# Mutating a minibinder against RecX

The target is the regulatory protein RecX from Candidatus Competibacteraceae.

Target sequence: MNWTRTFESVAAADPAAVRAKAMELLARREHSRLELRQKLLQRGYPPAQIDPALDQLIEERLLDEGRYAELYACGRADKGYGPLRIARELRERGVPEDQVAATLATLEDDWPVKLRELHRKRFKSHVPADAASRIQQTRVLRQHGFTLDQIKHLFETV

Starting binder sequence: SRRLELLAELAEPLVKILAWFIEQYGETLARLKAVDPGDGEGIEALEERLARVEEAFQDALEQYRKTLKAMKEQAKKDAEEARQ

A model of the two together, with the target as the first chain:
Amino acid sequence: MNWTRTFESVAAADPAAVRAKAMELLARREHSRLELRQKLLQRGYPPAQIDPALDQLIEERLLDEGRYAELYACGRADKGYGPLRIARELRERGVPEDQVAATLATLEDDWPVKLRELHRKRFKSHVPADAASRIQQTRVLRQHGFTLDQIKHLFETV
Amino acid sequence: SRRLELLAELAEPLVKILAWFIEQYGETLARLKAVDPGDGEGIEALEERLARVEEAFQDALEQYRKTLKAMKEQAKKDAEEARQ
Repeated sequence: MNWTRTFESVAAADPAAVRAKAMELLARREHSRLELRQKLLQRGYPPAQIDPALDQLIEERLLDEGRYAELYACGRADKGYGPLRIARELRERGVPEDQVAATLATLEDDWPVKLRELHRKRFKSHVPADAASRIQQTRVLRQHGFTLDQIKHLFETV
Repeated sequence: SRRLELLAELAEPLVKILAWFIEQYGETLARLKAVDPGDGEGIEALEERLARVEEAFQDALEQYRKTLKAMKEQAKKDAEEARQ
């Protein structure tokens, strides 16, 4: 909770100040490379110092895109968001496309459960009785990032 | 489970980061004591920061050990189910 006060003096005294600041931020939570880079740029460190430090942290696995992506995706899925939305959010955070795909694959077995939970919360698990209700439910579920195939499967298994 | 594996993967880098800061604070403290032993306020401030990081390190280690224990227990349960 008081991490900023704990680390400030070390950063000021360390000749590798960029690395110390990056490690301070990573101690608070996981970051993507892009997010951490932007925070360090905002602090006034030059790219010539930032990029080698981040590369070294990736080599040491203290900064890890896959770990970040999986933690992010798990948290978003727990909040009712589906794979299409989570994929877009991860891309916006700079996660490489092959890592986005790998991350979503780790949740493949979870999507039906997550979708059923969202349907229960929004529609009390009521199966749509007519075309208008089906269109309305499909729109809401798609806005949360679920695919049409997933939604079709949900309605067929009720 | 994959959730336990992820928790272990999250804990390991945190433990390494905190260990690094313990080393850095320890080196800085030793240097200050050698160069300016009369700087009691500086020495005390560094000792306090080192103590806080050491506490955070022990907390992170405890959580990591709990996660590894939970993974061991899950593996035991999985092996027993496979025999039936």

All structures and outcomes described here are computed predictions, and none has been verified by measurement.

## 1. Arg3 to Lys

With Arg3 mutated to Lys, the binder appears in the model to match the parent sequence. Arg3, in the binder's first helix, rests against target Cys74 and forms a salt bridge with Asp78, but also lies near the positive Lys114. Lysine makes no lasting contact, and the binder repositions. Losing an attraction and a repulsion together may even out. The parent stays.

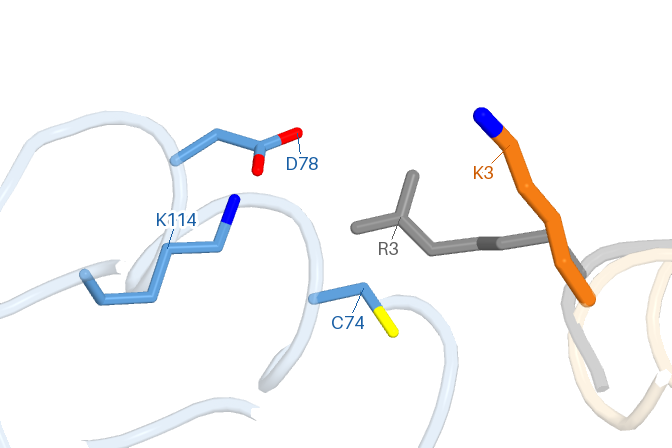
Arg3 to Lys beside target Cys74, Asp78 and Lys114, with the old side chain gray, the new one orange and target residues blue. Here and below, any dashes link polar atoms that lie close in one sampled model; the text goes by what most predictions agree on, which may be fewer bonds.

## 2. Leu14 to Met

The Leu14 to Met variant is predicted to perform worse than the parent sequence and is dropped. Both side chains reach from the first helix to target Ala27, so the contacts do not explain the loss.

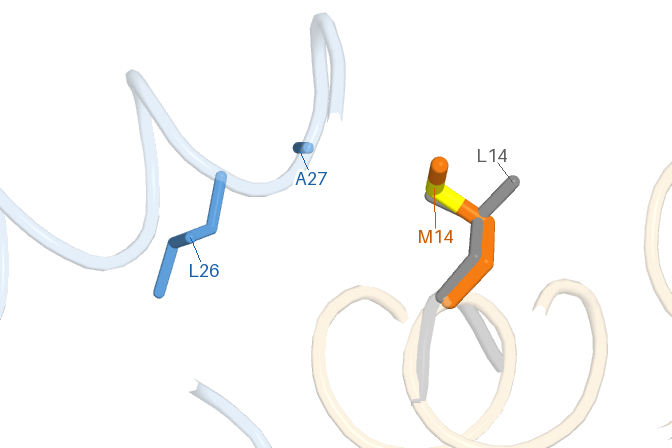
Leu14 to Met near target Leu26 and Ala27.

## 3. Leu18 to Arg

After Leu18 to Arg, the modelled interface is plausibly far less stable. Leu18, in the first helix, lies against target Trp3, while the variant cannot be placed reliably on the target. A charged side chain probably suits this hydrophobic spot poorly, and leucine stays.

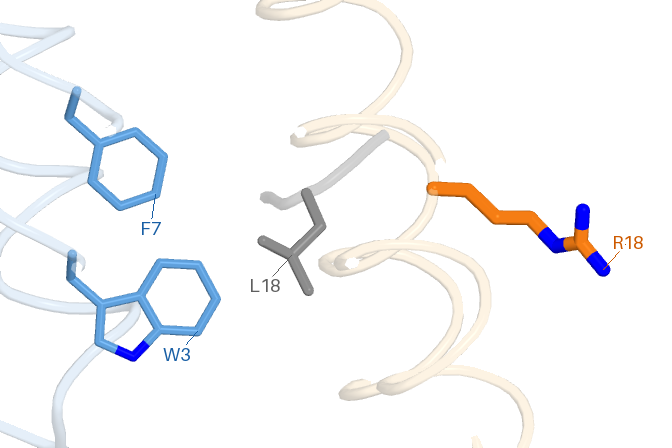
Leu18 to Arg, laid onto the parent's pose, with target Trp3 and Phe7.

## 4. Phe21 to Trp

With Phe21 mutated to Trp, the binder is expected to underperform the parent sequence. Phe21, further along the first helix, nestles against target Phe7, Met23 and Glu24. Tryptophan keeps Met23 and Glu24 but trades Phe7 for Ala20 as the binder moves. The larger ring may fit less comfortably, and it is not kept.

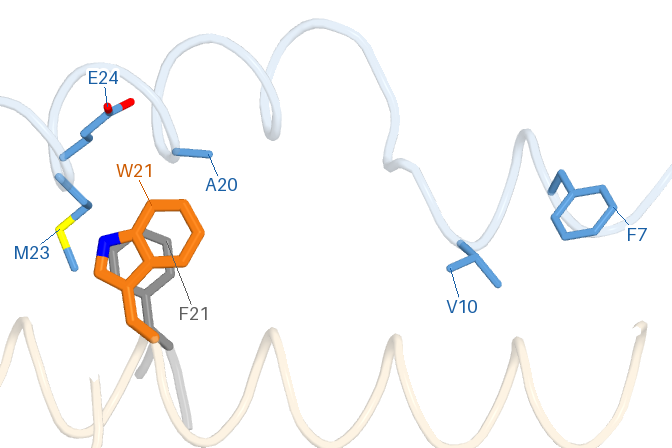
Phe21 to Trp among target Phe7, Val10, Ala20, Met23 and Glu24.

## 5. Trp20 to Ser

Against the target, the Trp20 to Ser variant is predicted to perform better than the parent sequence. Trp20, in the first helix, covers target Ala20 and Met23, whereas serine only grazes Met23.

The binder also settles differently. Its Leu6 gains target Arg67 and Leu71, its Leu7 reaches Leu71, and its Glu9 moves away from the similarly charged target Glu70. Meanwhile, binder Pro13 leaves target Arg67, and binder Leu14 leaves Ala27. Removing the bulky ring may let the helix seat better elsewhere. This variant becomes the parent.

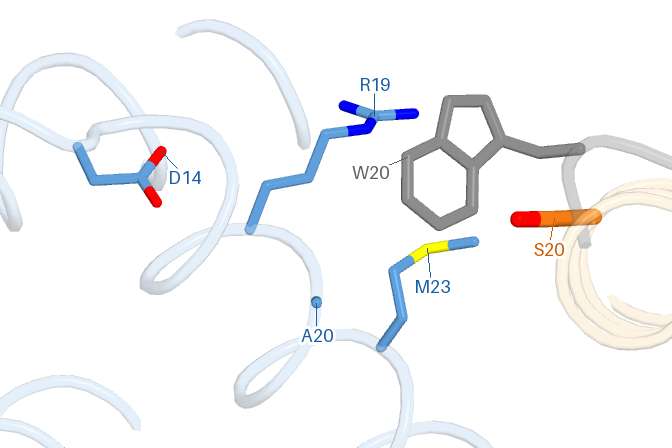
Trp20 to Ser with target Asp14, Arg19, Ala20 and Met23.

## 6. Leu10 to Val

The modelled interface after Leu10 to Val is plausibly as stable as before. In this parent, Leu10 on the first helix touches target Glu30 and Arg67, while valine touches Arg67 and Leu71. Elsewhere, binder Phe21 gains target Ala27, binder Leu7 loses Leu71, and binder Arg3 approaches the positive target Lys114. These exchanges seem to balance, and leucine stays.

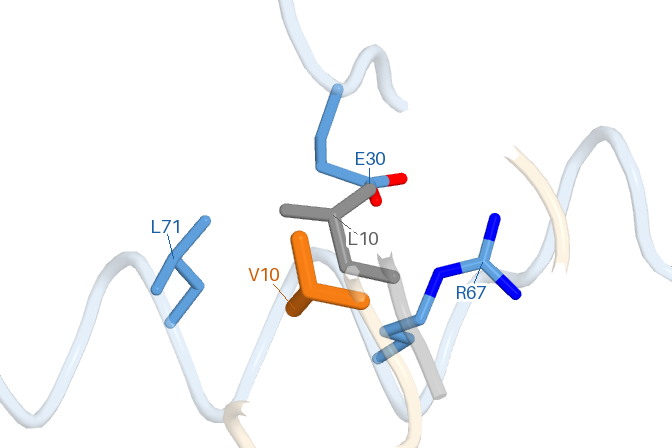
Leu10 to Val with target Glu30, Arg67 and Leu71.

## 7. Glu12 to Gln

With Glu12 mutated to Gln, the binder is predicted to match the parent sequence. Neither side chain at this first-helix position consistently touches the target, which probably explains why removing the charge matters so little. The parent is unchanged.

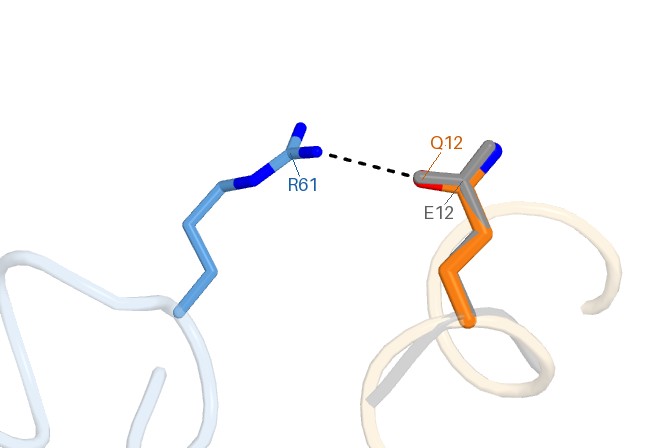
Glu12 to Gln with target Arg61.

## 8. Pro13 to Tyr

The Pro13 to Tyr variant performs far worse than the parent sequence in the prediction. Pro13, in the first helix, sits against target loop residues Arg61 and Leu62. With tyrosine, no dependable binding arrangement emerges, perhaps because the loop leaves too little room for an aromatic ring. The mutation is discarded.

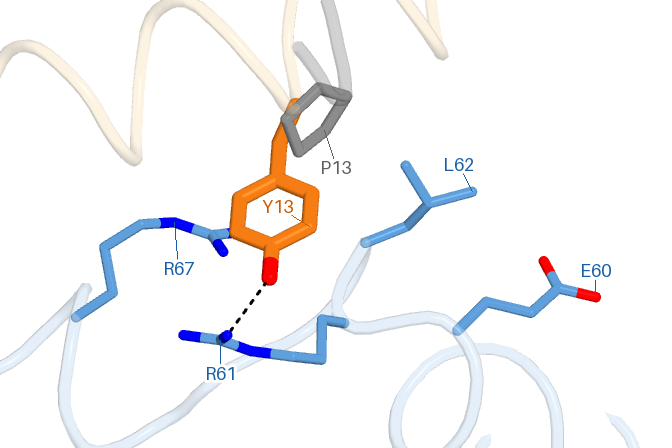
Pro13 to Tyr with target Glu60, Arg61, Leu62 and Arg67.

## 9. Ala60 to Ile

After Ala60 to Ile, the predicted interface is plausibly less stable. Ala60, in the binder's second helix, touches target Ala27 and shares a backbone hydrogen bond with it. Isoleucine keeps the touch but loses the bond, and binder Leu6 loses target Arg67. The branched side chain may hold the backbones apart, and alanine stays.

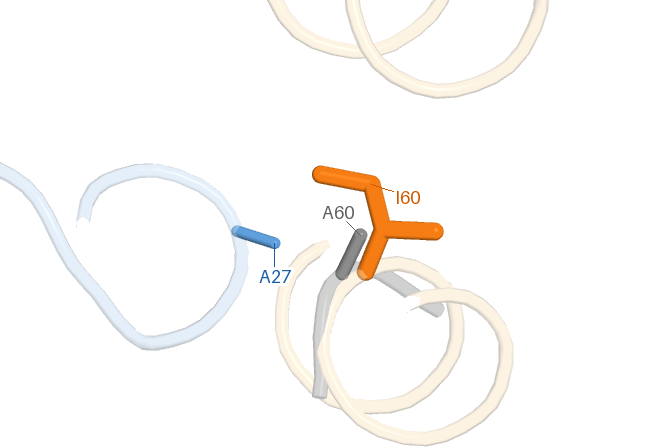
Ala60 to Ile beside target Ala27.

## 10. Phe21 to His

With Phe21 mutated to His, the modelled binder appears to underperform the parent sequence by a wide margin. Phe21 now lies against target Met23 and Glu24, while the histidine variant has no trustworthy placement. Taken with round 4, this suggests that the site favors phenylalanine's size and nonpolar ring over either a larger or a more polar ring. Phe21 stays.

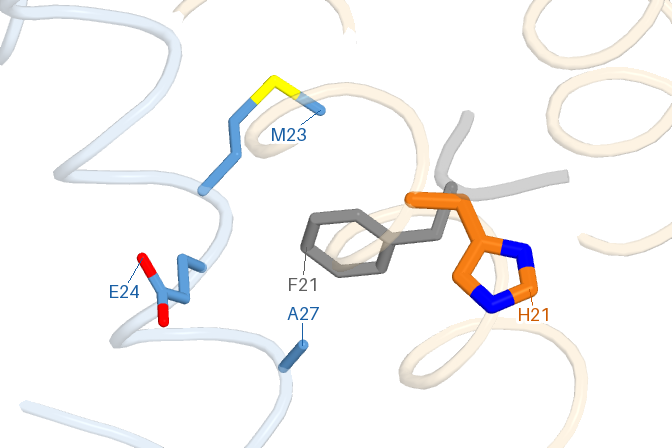
Phe21 to His with target Met23, Glu24 and Ala27.

## 11. Arg3 to Lys

On the Ser20 background, the Arg3 to Lys variant is predicted to perform on par with the parent sequence. Unlike in round 1, lysine preserves both the contact with target Cys74 and the salt bridge to Asp78. Either positive side chain seems able to serve, and arginine remains.

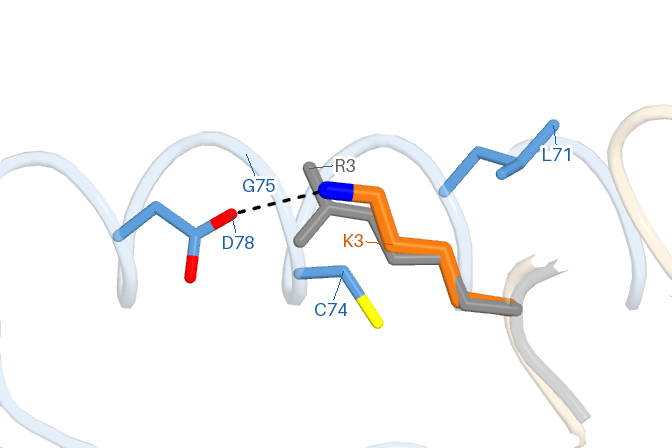
Arg3 to Lys with target Leu71, Cys74, Gly75 and Asp78.

## 12. Pro13 to Ser

The computed interface after Pro13 to Ser is plausibly more stable. Serine keeps proline's contact with target Leu62 but releases Arg61. Binder Phe21 gains target Ala27, while binder Ile17 loses Leu26 and Ala27, and binder Ala60 loses its backbone hydrogen bond to Ala27. Binder Glu9 also nears the negative target Asp64.

These contacts do not readily explain the gain. Serine may relieve the strain proline puts on a helix while staying small enough to fit where tyrosine apparently cannot. This variant becomes the parent.

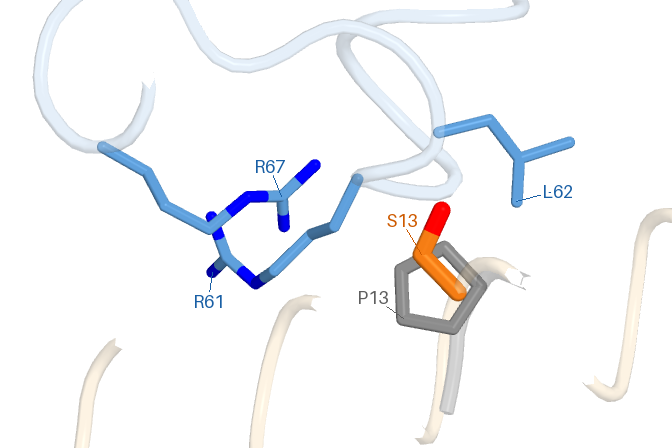
Pro13 to Ser with target Arg61, Leu62 and Arg67.

## 13. Ala60 to Lys

With Ala60 mutated to Lys, the binder is expected to fall far behind the parent sequence. Ala60 still touches target Ala27, but the position of the lysine variant on the target is uncertain. As with isoleucine, bulk is a likely problem, and a positive charge near target Arg28 and Arg29 may add to it. Alanine stays.

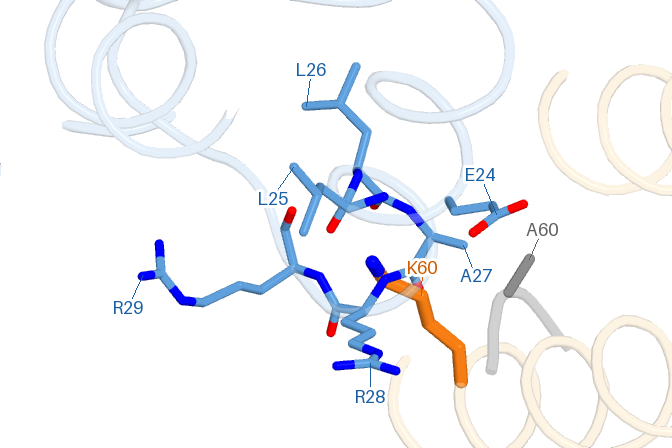
Ala60 to Lys, laid onto the parent's pose, with target Glu24, Leu25, Leu26, Ala27, Arg28 and Arg29.

## 14. Arg3 to Lys

With both serines present, the Arg3 to Lys variant is again predicted to perform on par with the parent sequence. Lysine, like arginine, leans on target Cys74 and pairs with Asp78, consistent with their shared charge and long aliphatic stems. Arginine is retained.

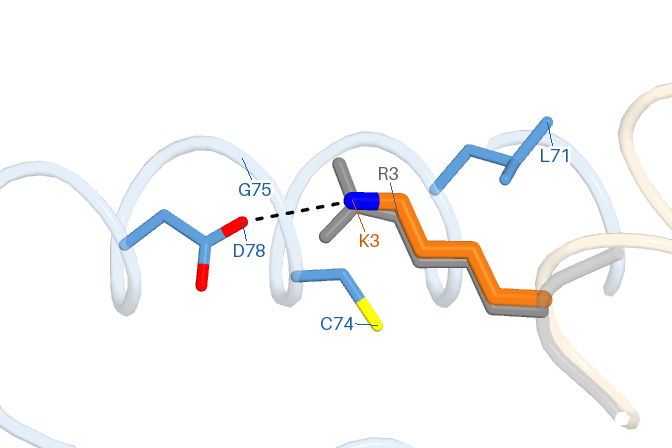
Arg3 to Lys among target Leu71, Cys74, Gly75 and Asp78.

## 15. Ile17 to Leu

After Ile17 to Leu, the modelled interface is plausibly as stable as before. Ile17, in the first helix, touches target Met23. Leucine also reaches Leu26 and Leu62, and binder Lys16 gains a hydrogen bond to the backbone of target Glu60. The added contacts bring no clear benefit, so isoleucine stays.

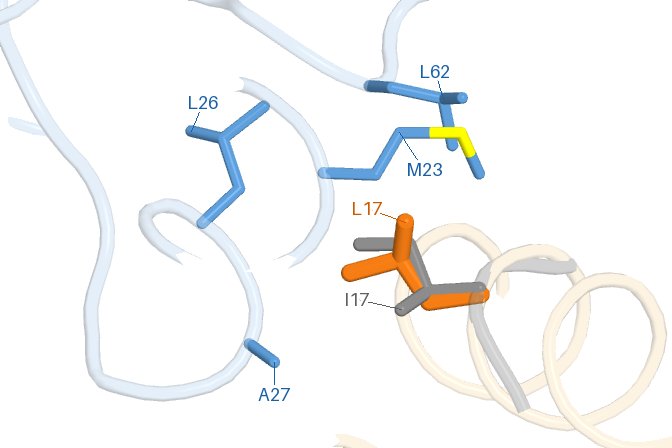
Ile17 to Leu with target Met23, Leu26, Ala27 and Leu62.

## What the predictions favor against RecX

The best design carries Trp20 to Ser and Pro13 to Ser. It is predicted to bind far better than the starting binder, with a confidently modelled interface.

Final binder sequence: SRRLELLAELAESLVKILASFIEQYGETLARLKAVDPGDGEGIEALEERLARVEEAFQDALEQYRKTLKAMKEQAKKDAEEARQ

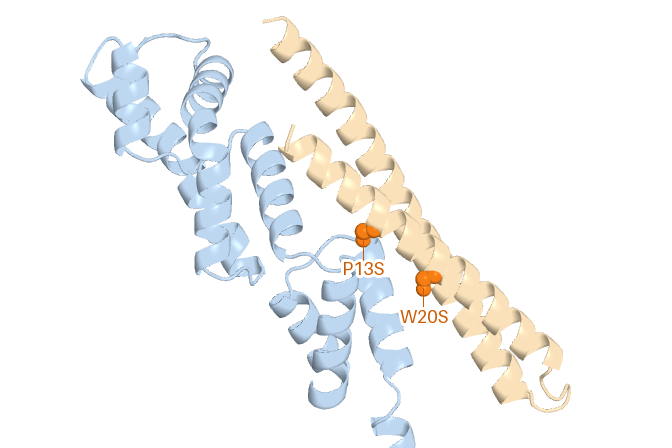
The final complex, with the target pale blue, the binder pale orange and the mutated side chains as orange spheres.

The predictions favor a largely hydrophobic face on the binder's first helix. Leu6, Leu7 and Leu10 gather around target Leu71, Ile17 meets Met23, and Phe21 covers Met23, Glu24 and Ala27. Valine is tolerated at position 10 and leucine at 17. Positive charges complement the target's acidic residues: binder Arg2 pairs with Glu70, while Arg3 (or lysine) and Lys77 pair with Asp78. On the second helix, binder Asp59 forms a salt bridge with target Arg28, and Gln63 hydrogen bonds to the backbone of Leu26 and Ala27, though neither is mutated here.

Small side chains are favored where the binder comes close: serine at 13 by target Leu62, serine at 20 by Met23, and alanine at 60 by Ala27. The predictions argue against bulk at those positions, tryptophan or histidine at 21 and, on the starting background, methionine at 14 or arginine at 18.